The target is an X8 domain-containing protein from flowering plants, and the sequence used here may be a single domain of it. The site is a mostly helical surface, bordered by loops, that mixes hydrophobic and polar side chains.

Target sequence: MCKHLSFFLLLFSFISGGTLMKINGQKTWCIAKPSSDQATLLTNINYACSKVDCQIIQKGCPCFNPDNLINHASIAMNLYYQSMGRNVWNCDFKGSGLIVITDPSYGNCLYV

The starting binder is a 124-residue nanobody: QVQLQESGGGLVQAGGSLRLSCTTSGFTSRATLSSWFRQAPGEEREFVGAILRISDRTDYADSVKGRFTISRDNAKNTFYLQMNSLKTEDTAVYYCAKASGYDSVRSLEAYDYWGQGTQVTVSS

In silico complex, binder last:
Amino acid sequence: MCKHLSFFLLLFSFISGGTLMKINGQKTWCIAKPSSDQATLLTNINYACSKVDCQIIQKGCPCFNPDNLINHASIAMNLYYQSMGRNVWNCDFKGSGLIVITDPSYGNCLYV
Amino acid sequence: QVQLQESGGGLVQAGGSLRLSCTTSGFTSRATLSSWFRQAPGEEREFVGAILRISDRTDYADSVKGRFTISRDNAKNTFYLQMNSLKTEDTAVYYCAKASGYDSVRSLEAYDYWGQGTQVTVSS
């Protein structure tokens, strides 16, 4: 089975009530724009997965389903984006990336 | 050191089938895109199709879609081009390539590593 995230790593997933703040920088994610064509999505997956571990989009892993290209590219792009510290330019992907502020996780596929 | 070597080219009659192989060595586990291009005499090298190592997603040129299939066997460091329903216009030198940079998968500039090519000739 695939090694997807582990919830035991973070025990304060809703520090929202604690102390203060939440204001810390709002968490964001990087996903592919819906208008991206297939060549762009394949390019993005190839680049992101050459820099980070993309095991979670492989068959049998939580982010394989739904089995479609835009979802796989979005996970790969977000993995890269998070690994680089969530800088805006790390979600550019030549204009095909979209930064979102709502957790895009779906089903058993949890976006980091 | 990265190397790619094509094999399986040859002469085949129109309507026939041929399978090309590209054996790779020296690649890191992170190189994920493998492709086939072809070049007919007097023409520029053109995209045929590509496959991602990690998800088996493929992209094909319209001229070969439905007739050609790319597959891979990572244990053998080999990927393949199965060509069916061959036409005389498929005659070309076929090259395999691997990418590690950021450019369109259909663009020659995306590919850093190339094989030497194998001739495919389709006779009528």

All structures here are generated by computer, and all effects on binding are predicted from them, not measured.

The nanobody uses all three binding loops. CDR1 meets target Asn46 and Ser50, CDR2 covers target Leu42 and Ile45 and reaches Asp67, and CDR3 lies over target Thr43, Tyr47 and Lys94. Each candidate makes one or more substitutions in the binder and is compared with the best design so far.

## Candidate 1: V105I

Binder Val105, in CDR3, rests against target Ala39, Leu42 and Thr43. With the slightly larger isoleucine, predicted binding is about the same. The new residue loses Ala39 but keeps the other contacts, including a backbone hydrogen bond to Thr43, which may explain the tie. Valine stays.

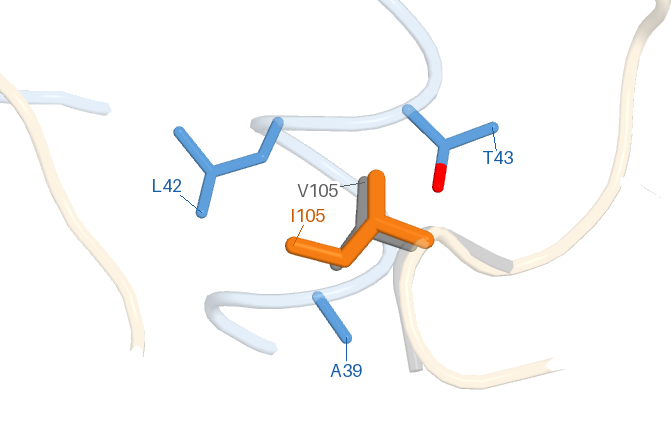
V105I beside target Ala39, Leu42 and Thr43, with the old side chain gray, the new one orange and target residues blue. In every panel, a dashed line is a polar contact in that particular model; a bond that most other predictions lack is treated as absent in the text.

## Candidate 2: R57L/Y102K/R106S

Binder Arg57, in CDR2, forms a salt bridge with target Asp67. In CDR3, Tyr102 lies against target Tyr47 and hydrogen-bonds to Asn44 and the Phe93 backbone, while binder Arg106 has no steady partner. Introducing R57L/Y102K/R106S lowers predicted affinity. The variant cannot be placed reliably on the target, so lost polar contacts are only a possible cause.

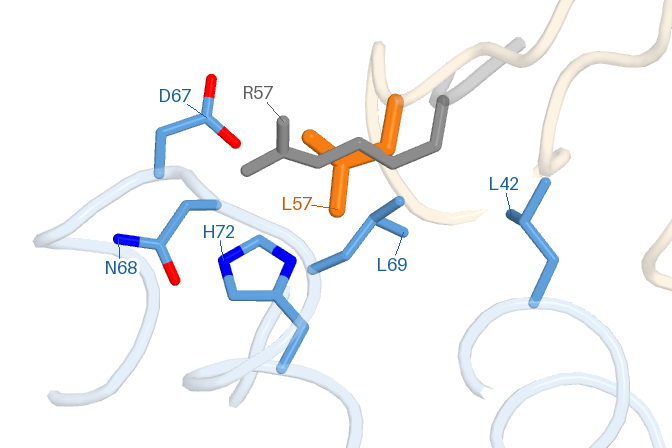
R57L with target Asp67, Asn68, Leu69 and His72.

## Candidate 3: R30K/L33D/Y102W

In CDR1, Arg30 touches target Ser50 and Val52, and binder Leu33 touches target Asn46. Substituting both, along with Tyr102, gives a predicted loss of affinity. The binding geometry is uncertain. Partly burying a charged aspartate could be costly, but no single substitution can be blamed.

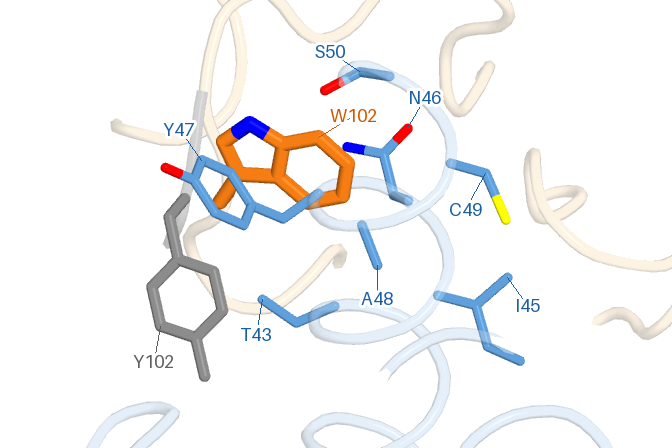
Y102W, laid onto the earlier design's pose, near target Thr43, Asn46 and Tyr47.

## Candidate 4: D103E

Binder Asp103, in CDR3, forms a salt bridge with target Lys94 and a backbone hydrogen bond to target Thr43. In the modelled complex, D103E binds about as favorably as the best design so far. The hydrogen bond goes, but the longer acid still reaches Lys94, so the extra length appears tolerated. Aspartate stays.

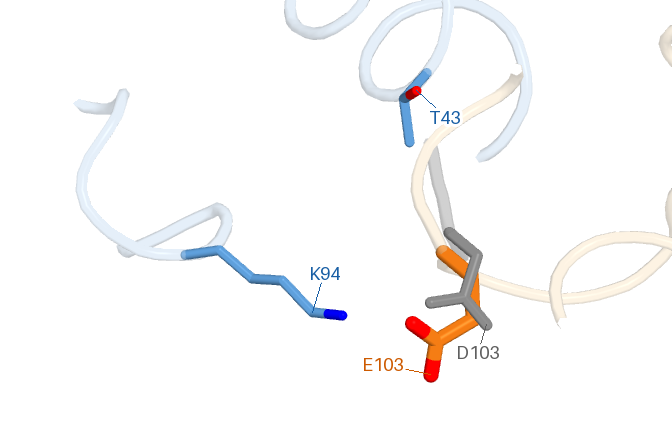
D103E with target Thr43 and Lys94.

## Candidate 5: V105L

Leucine replaces binder Val105 over target Ala39, Leu42 and Thr43, moving the side-chain branch outward. The variant is predicted to be about as good a binder and is not adopted. Leucine retains only Leu42, which suggests that several aliphatic shapes can serve here.

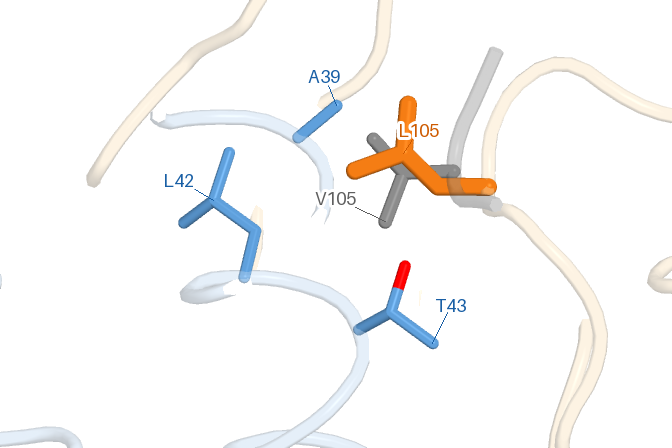
V105L with target Ala39, Leu42 and Thr43.

## Candidate 6: L52N

Binder Leu52, in CDR2, sits against target Leu42, Ile45 and Asn46. With L52N, the nanobody is predicted to bind worse, and no dependable arrangement emerges. Asparagine is similar in size but polar, so the likely problem is an amide facing a largely hydrophobic patch.

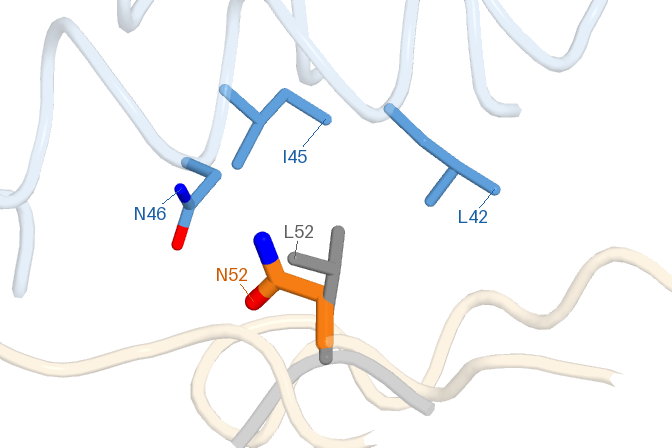
L52N with target Leu42, Ile45 and Asn46.

## Candidate 7: Y102F/D103G/S104N

Binder Tyr102 hydrogen-bonds to target Asn44 and Phe93, Asp103 pairs with target Lys94, and Ser104 grazes target Ala39 and Thr43. Introducing all three substitutions leaves predicted affinity roughly unchanged, and they are set aside. Phe102 keeps only target Tyr47, and the salt bridge disappears. Those polar contacts may add little, perhaps because water satisfies exposed groups equally well.

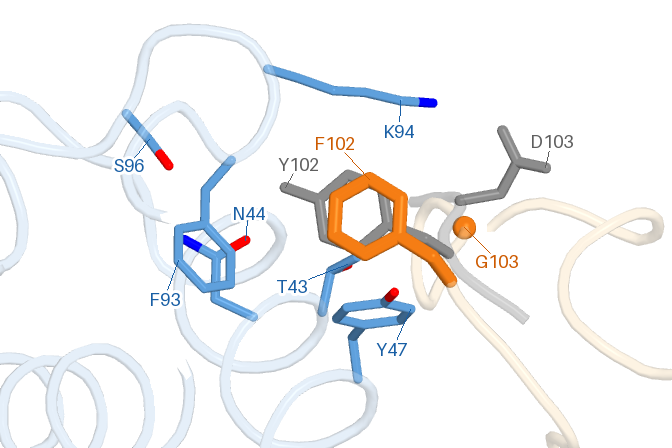
Y102F and D103G with target Thr43, Asn44, Tyr47, Phe93 and Lys94.

## Candidate 8: L33T/Y102I/V105H

These substitutions alter binder Leu33 at target Asn46, Tyr102 at target Tyr47, and Val105 at target Leu42. In the modelled complex, the variant binds less favorably than the best design so far. Histidine may suit the hydrophobic spot at 105 poorly, but the placement is too uncertain to identify a cause.

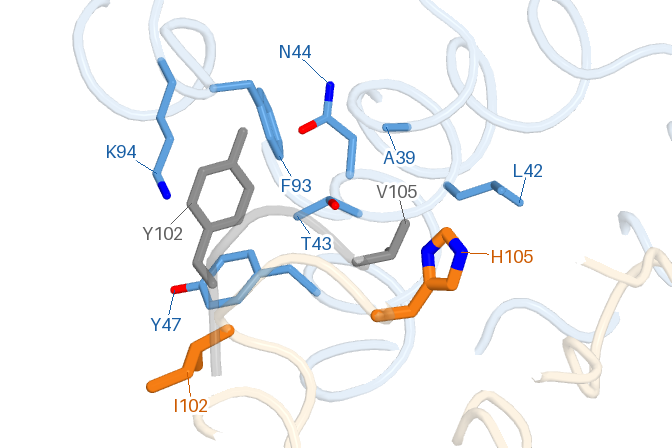
Y102I and V105H with target Ala39, Leu42, Thr43 and Tyr47.

## Candidate 9: L33H/I54Q/Y102D

Binder Ile54, in CDR2, contacts target Cys54, Ile57 and Gln58. It becomes more polar here, as do binder Leu33 and Tyr102. The result is predicted to be a worse binder, with no trustworthy contacts to inspect. Losing hydrophobic surface in all three loops is a plausible reason.

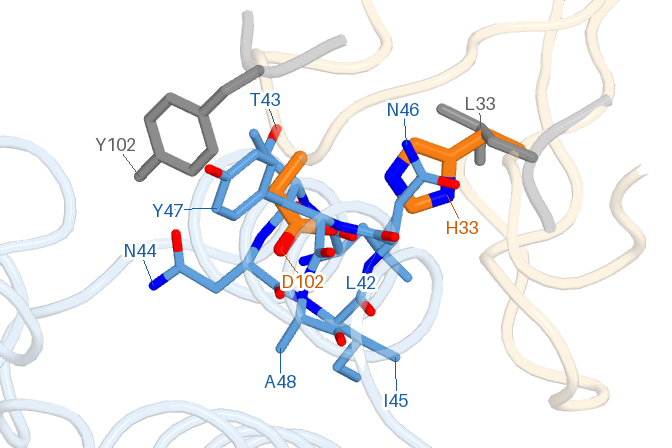
Y102D and L33H, laid onto the earlier design's pose, near target Thr43, Asn46 and Tyr47.

## Candidate 10: L33V/R57H/Y102K

Still in the starting design, Leu33 touches target Asn46, Arg57 pairs with target Asp67, and Tyr102 spans target Asn44, Tyr47 and Phe93. With L33V/R57H/Y102K, the nanobody is predicted to bind far better, making it the best design so far.

Val33 preserves the Asn46 contacts. His57 gives up the salt bridge, stays against target Asn68 and Leu69, and hydrogen-bonds to target His72. Lys102 lies on target Tyr47, and binder Asp59 and Arg106 now reach target Ala39. A better fit for histidine may contribute, but the credit belongs to the set. Y102K also appeared in candidate 2, so a losing combination need not rule out its members.

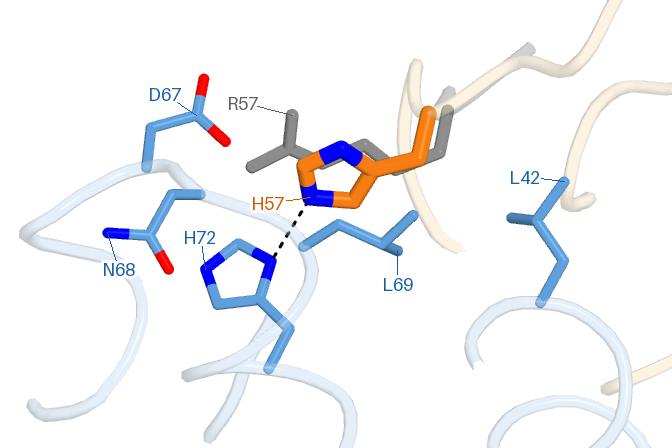
R57H with target Asp67, Asn68, Leu69 and His72.

## Candidate 11: S104V

Binder Ser104 only brushes target Thr43 in the updated design. S104V gives a large predicted loss of affinity. Valine makes no more contact than serine did, while binder Val105 and Arg106 both lose target Ala39. The branched side chain may shift CDR3 and displace its neighbors.

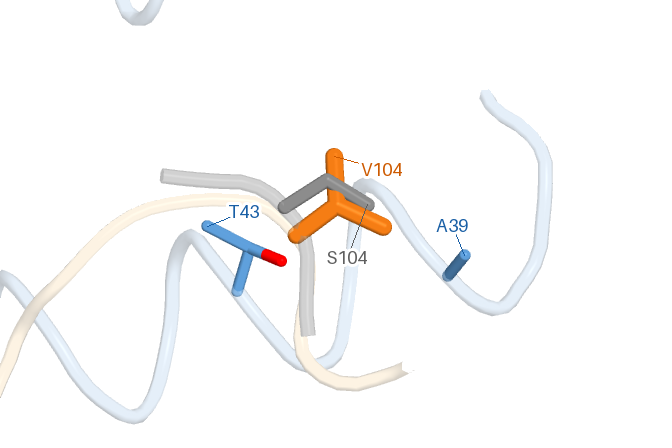
S104V with target Ala39 and Thr43.

## Candidate 12: S55T

Binder Ser55, in CDR2, has no consistent contact with the target. In the modelled complex, S55T binds more favorably, and it is carried forward. Thr55 settles against target Ile57, and binder Ile54 regains target Cys54, a contact lost in candidate 10. The added methyl group probably supplies hydrophobic contact while the hydroxyl is preserved.

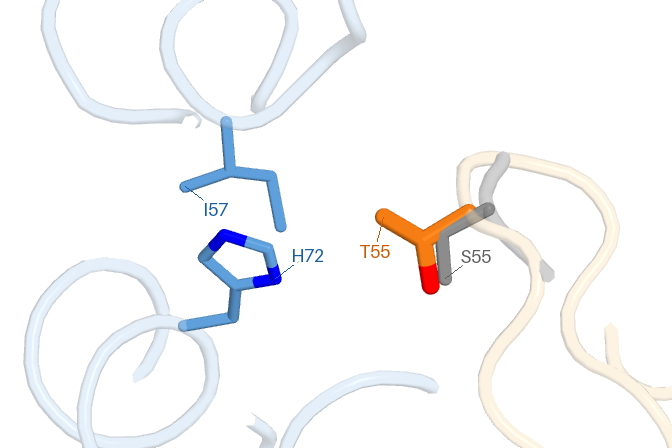
S55T with target Ile57 and His72.

## Candidate 13: V33L/T55S/H57L

Binder Val33, at target Asn46, and Thr55, at target Ile57, revert to their starting residues, while leucine replaces His57 at target His72. This is predicted to be a far worse binder than the best design so far. Leu57 touches the same neighbors but loses the hydrogen bond to His72, and Ser55 loses target Ile57. Both losses may matter, although their shares cannot be separated from that of V33L.

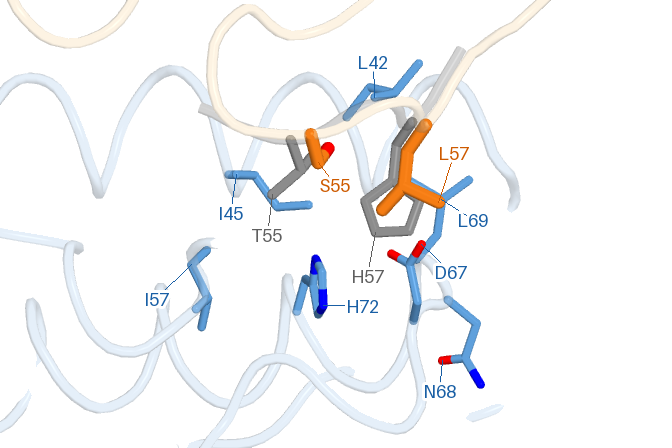
H57L and T55S with target Ile57, Asn68, Leu69 and His72.

## Candidate 14: S104V with Thr55

With Thr55 present, binder Ser104 lightly touches target Ala39 and Thr43. The S104V variant is again predicted to bind worse. This time binder Val33 loses its backbone hydrogen bond to target Asn46, and binder Ile54 and Thr55 lose target Cys54 and Ile57. Both valine variants lose contacts elsewhere, suggesting an effect on how the nanobody sits.

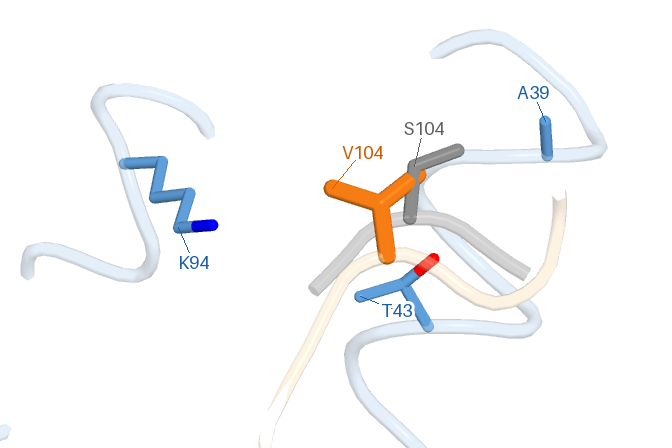
S104V with target Ala39, Thr43 and Lys94.

## Candidate 15: R106W

Binder Arg106 leans on target Ala39. Introducing R106W decreases predicted affinity, so arginine stays. Tryptophan hardly reaches Ala39, and binder Asp59 loses that residue too. A rigid ring probably fits this edge less easily than a flexible chain.

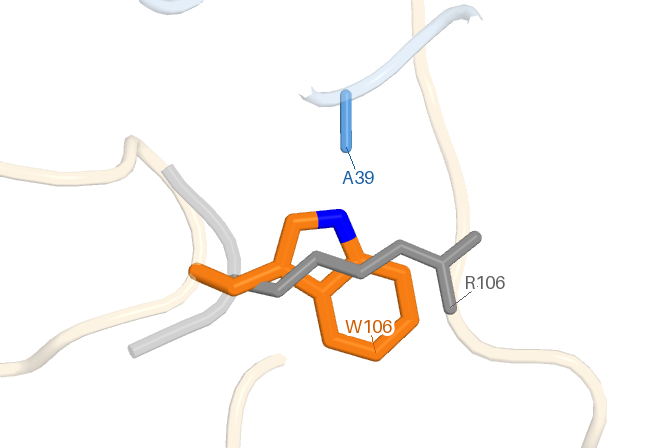
R106W with target Ala39.

## Candidate 16: D103K

D103K reverses the charge of binder Asp103, the salt-bridge partner of target Lys94. The result is a predicted gain in affinity, and the substitution is kept. Lys103 only skims target Thr43 and Lys94, so its own contacts do not explain the gain. In CDR1, Ala31 gains target Ser50 and Thr32 gains a backbone hydrogen bond to target Asn46, while binder Ile54 loses target Ile57. A small repositioning may outweigh a salt bridge that already looked dispensable in candidate 7.

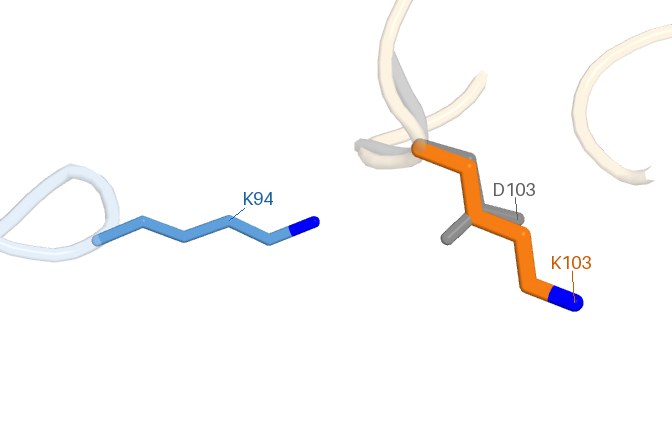
D103K with target Lys94.

## What this target asks of a binder

The best design overall carries L33V/S55T/R57H/Y102K/D103K and is predicted to bind far better than the starting nanobody, with a confidently modelled interface.

Final sequence: QVQLQESGGGLVQAGGSLRLSCTTSGFTSRATVSSWFRQAPGEEREFVGAILRITDHTDYADSVKGRFTISRDNAKNTFYLQMNSLKTEDTAVYYCAKASGKKSVRSLEAYDYWGQGTQVTVSS

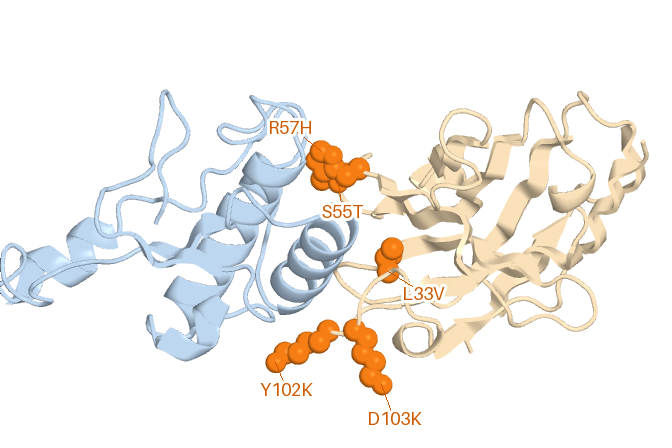
The final complex, with the target pale blue, the binder pale orange and the substituted side chains as orange spheres.

The predictions favor an aliphatic center, with binder Leu52 against target Leu42 and Ile45, and binder Val105 against target Ala39, Leu42 and Thr43. Isoleucine and leucine look equally acceptable at 105. Around this center, the backbones of binder Thr32, Thr58 and Val105 hydrogen-bond to target Asn46, Gln38 and Thr43, respectively.

In CDR2, they favor threonine at 55 to reach target Ile57. They also favor, as a set, a compact valine at 33 beside target Asn46, a hydrogen-bonding histidine at 57 beside target His72, and lysine at 102 against target Tyr47. Elsewhere in CDR3, they prefer lysine to aspartate at 103, a small serine at 104 and a flexible arginine at 106.

The predictions argue against a polar asparagine at binder position 52, a branched valine at 104 and a bulky tryptophan at 106. Leucine at 57 and polar residues at 33 also deserve caution, although they appear only alongside other substitutions.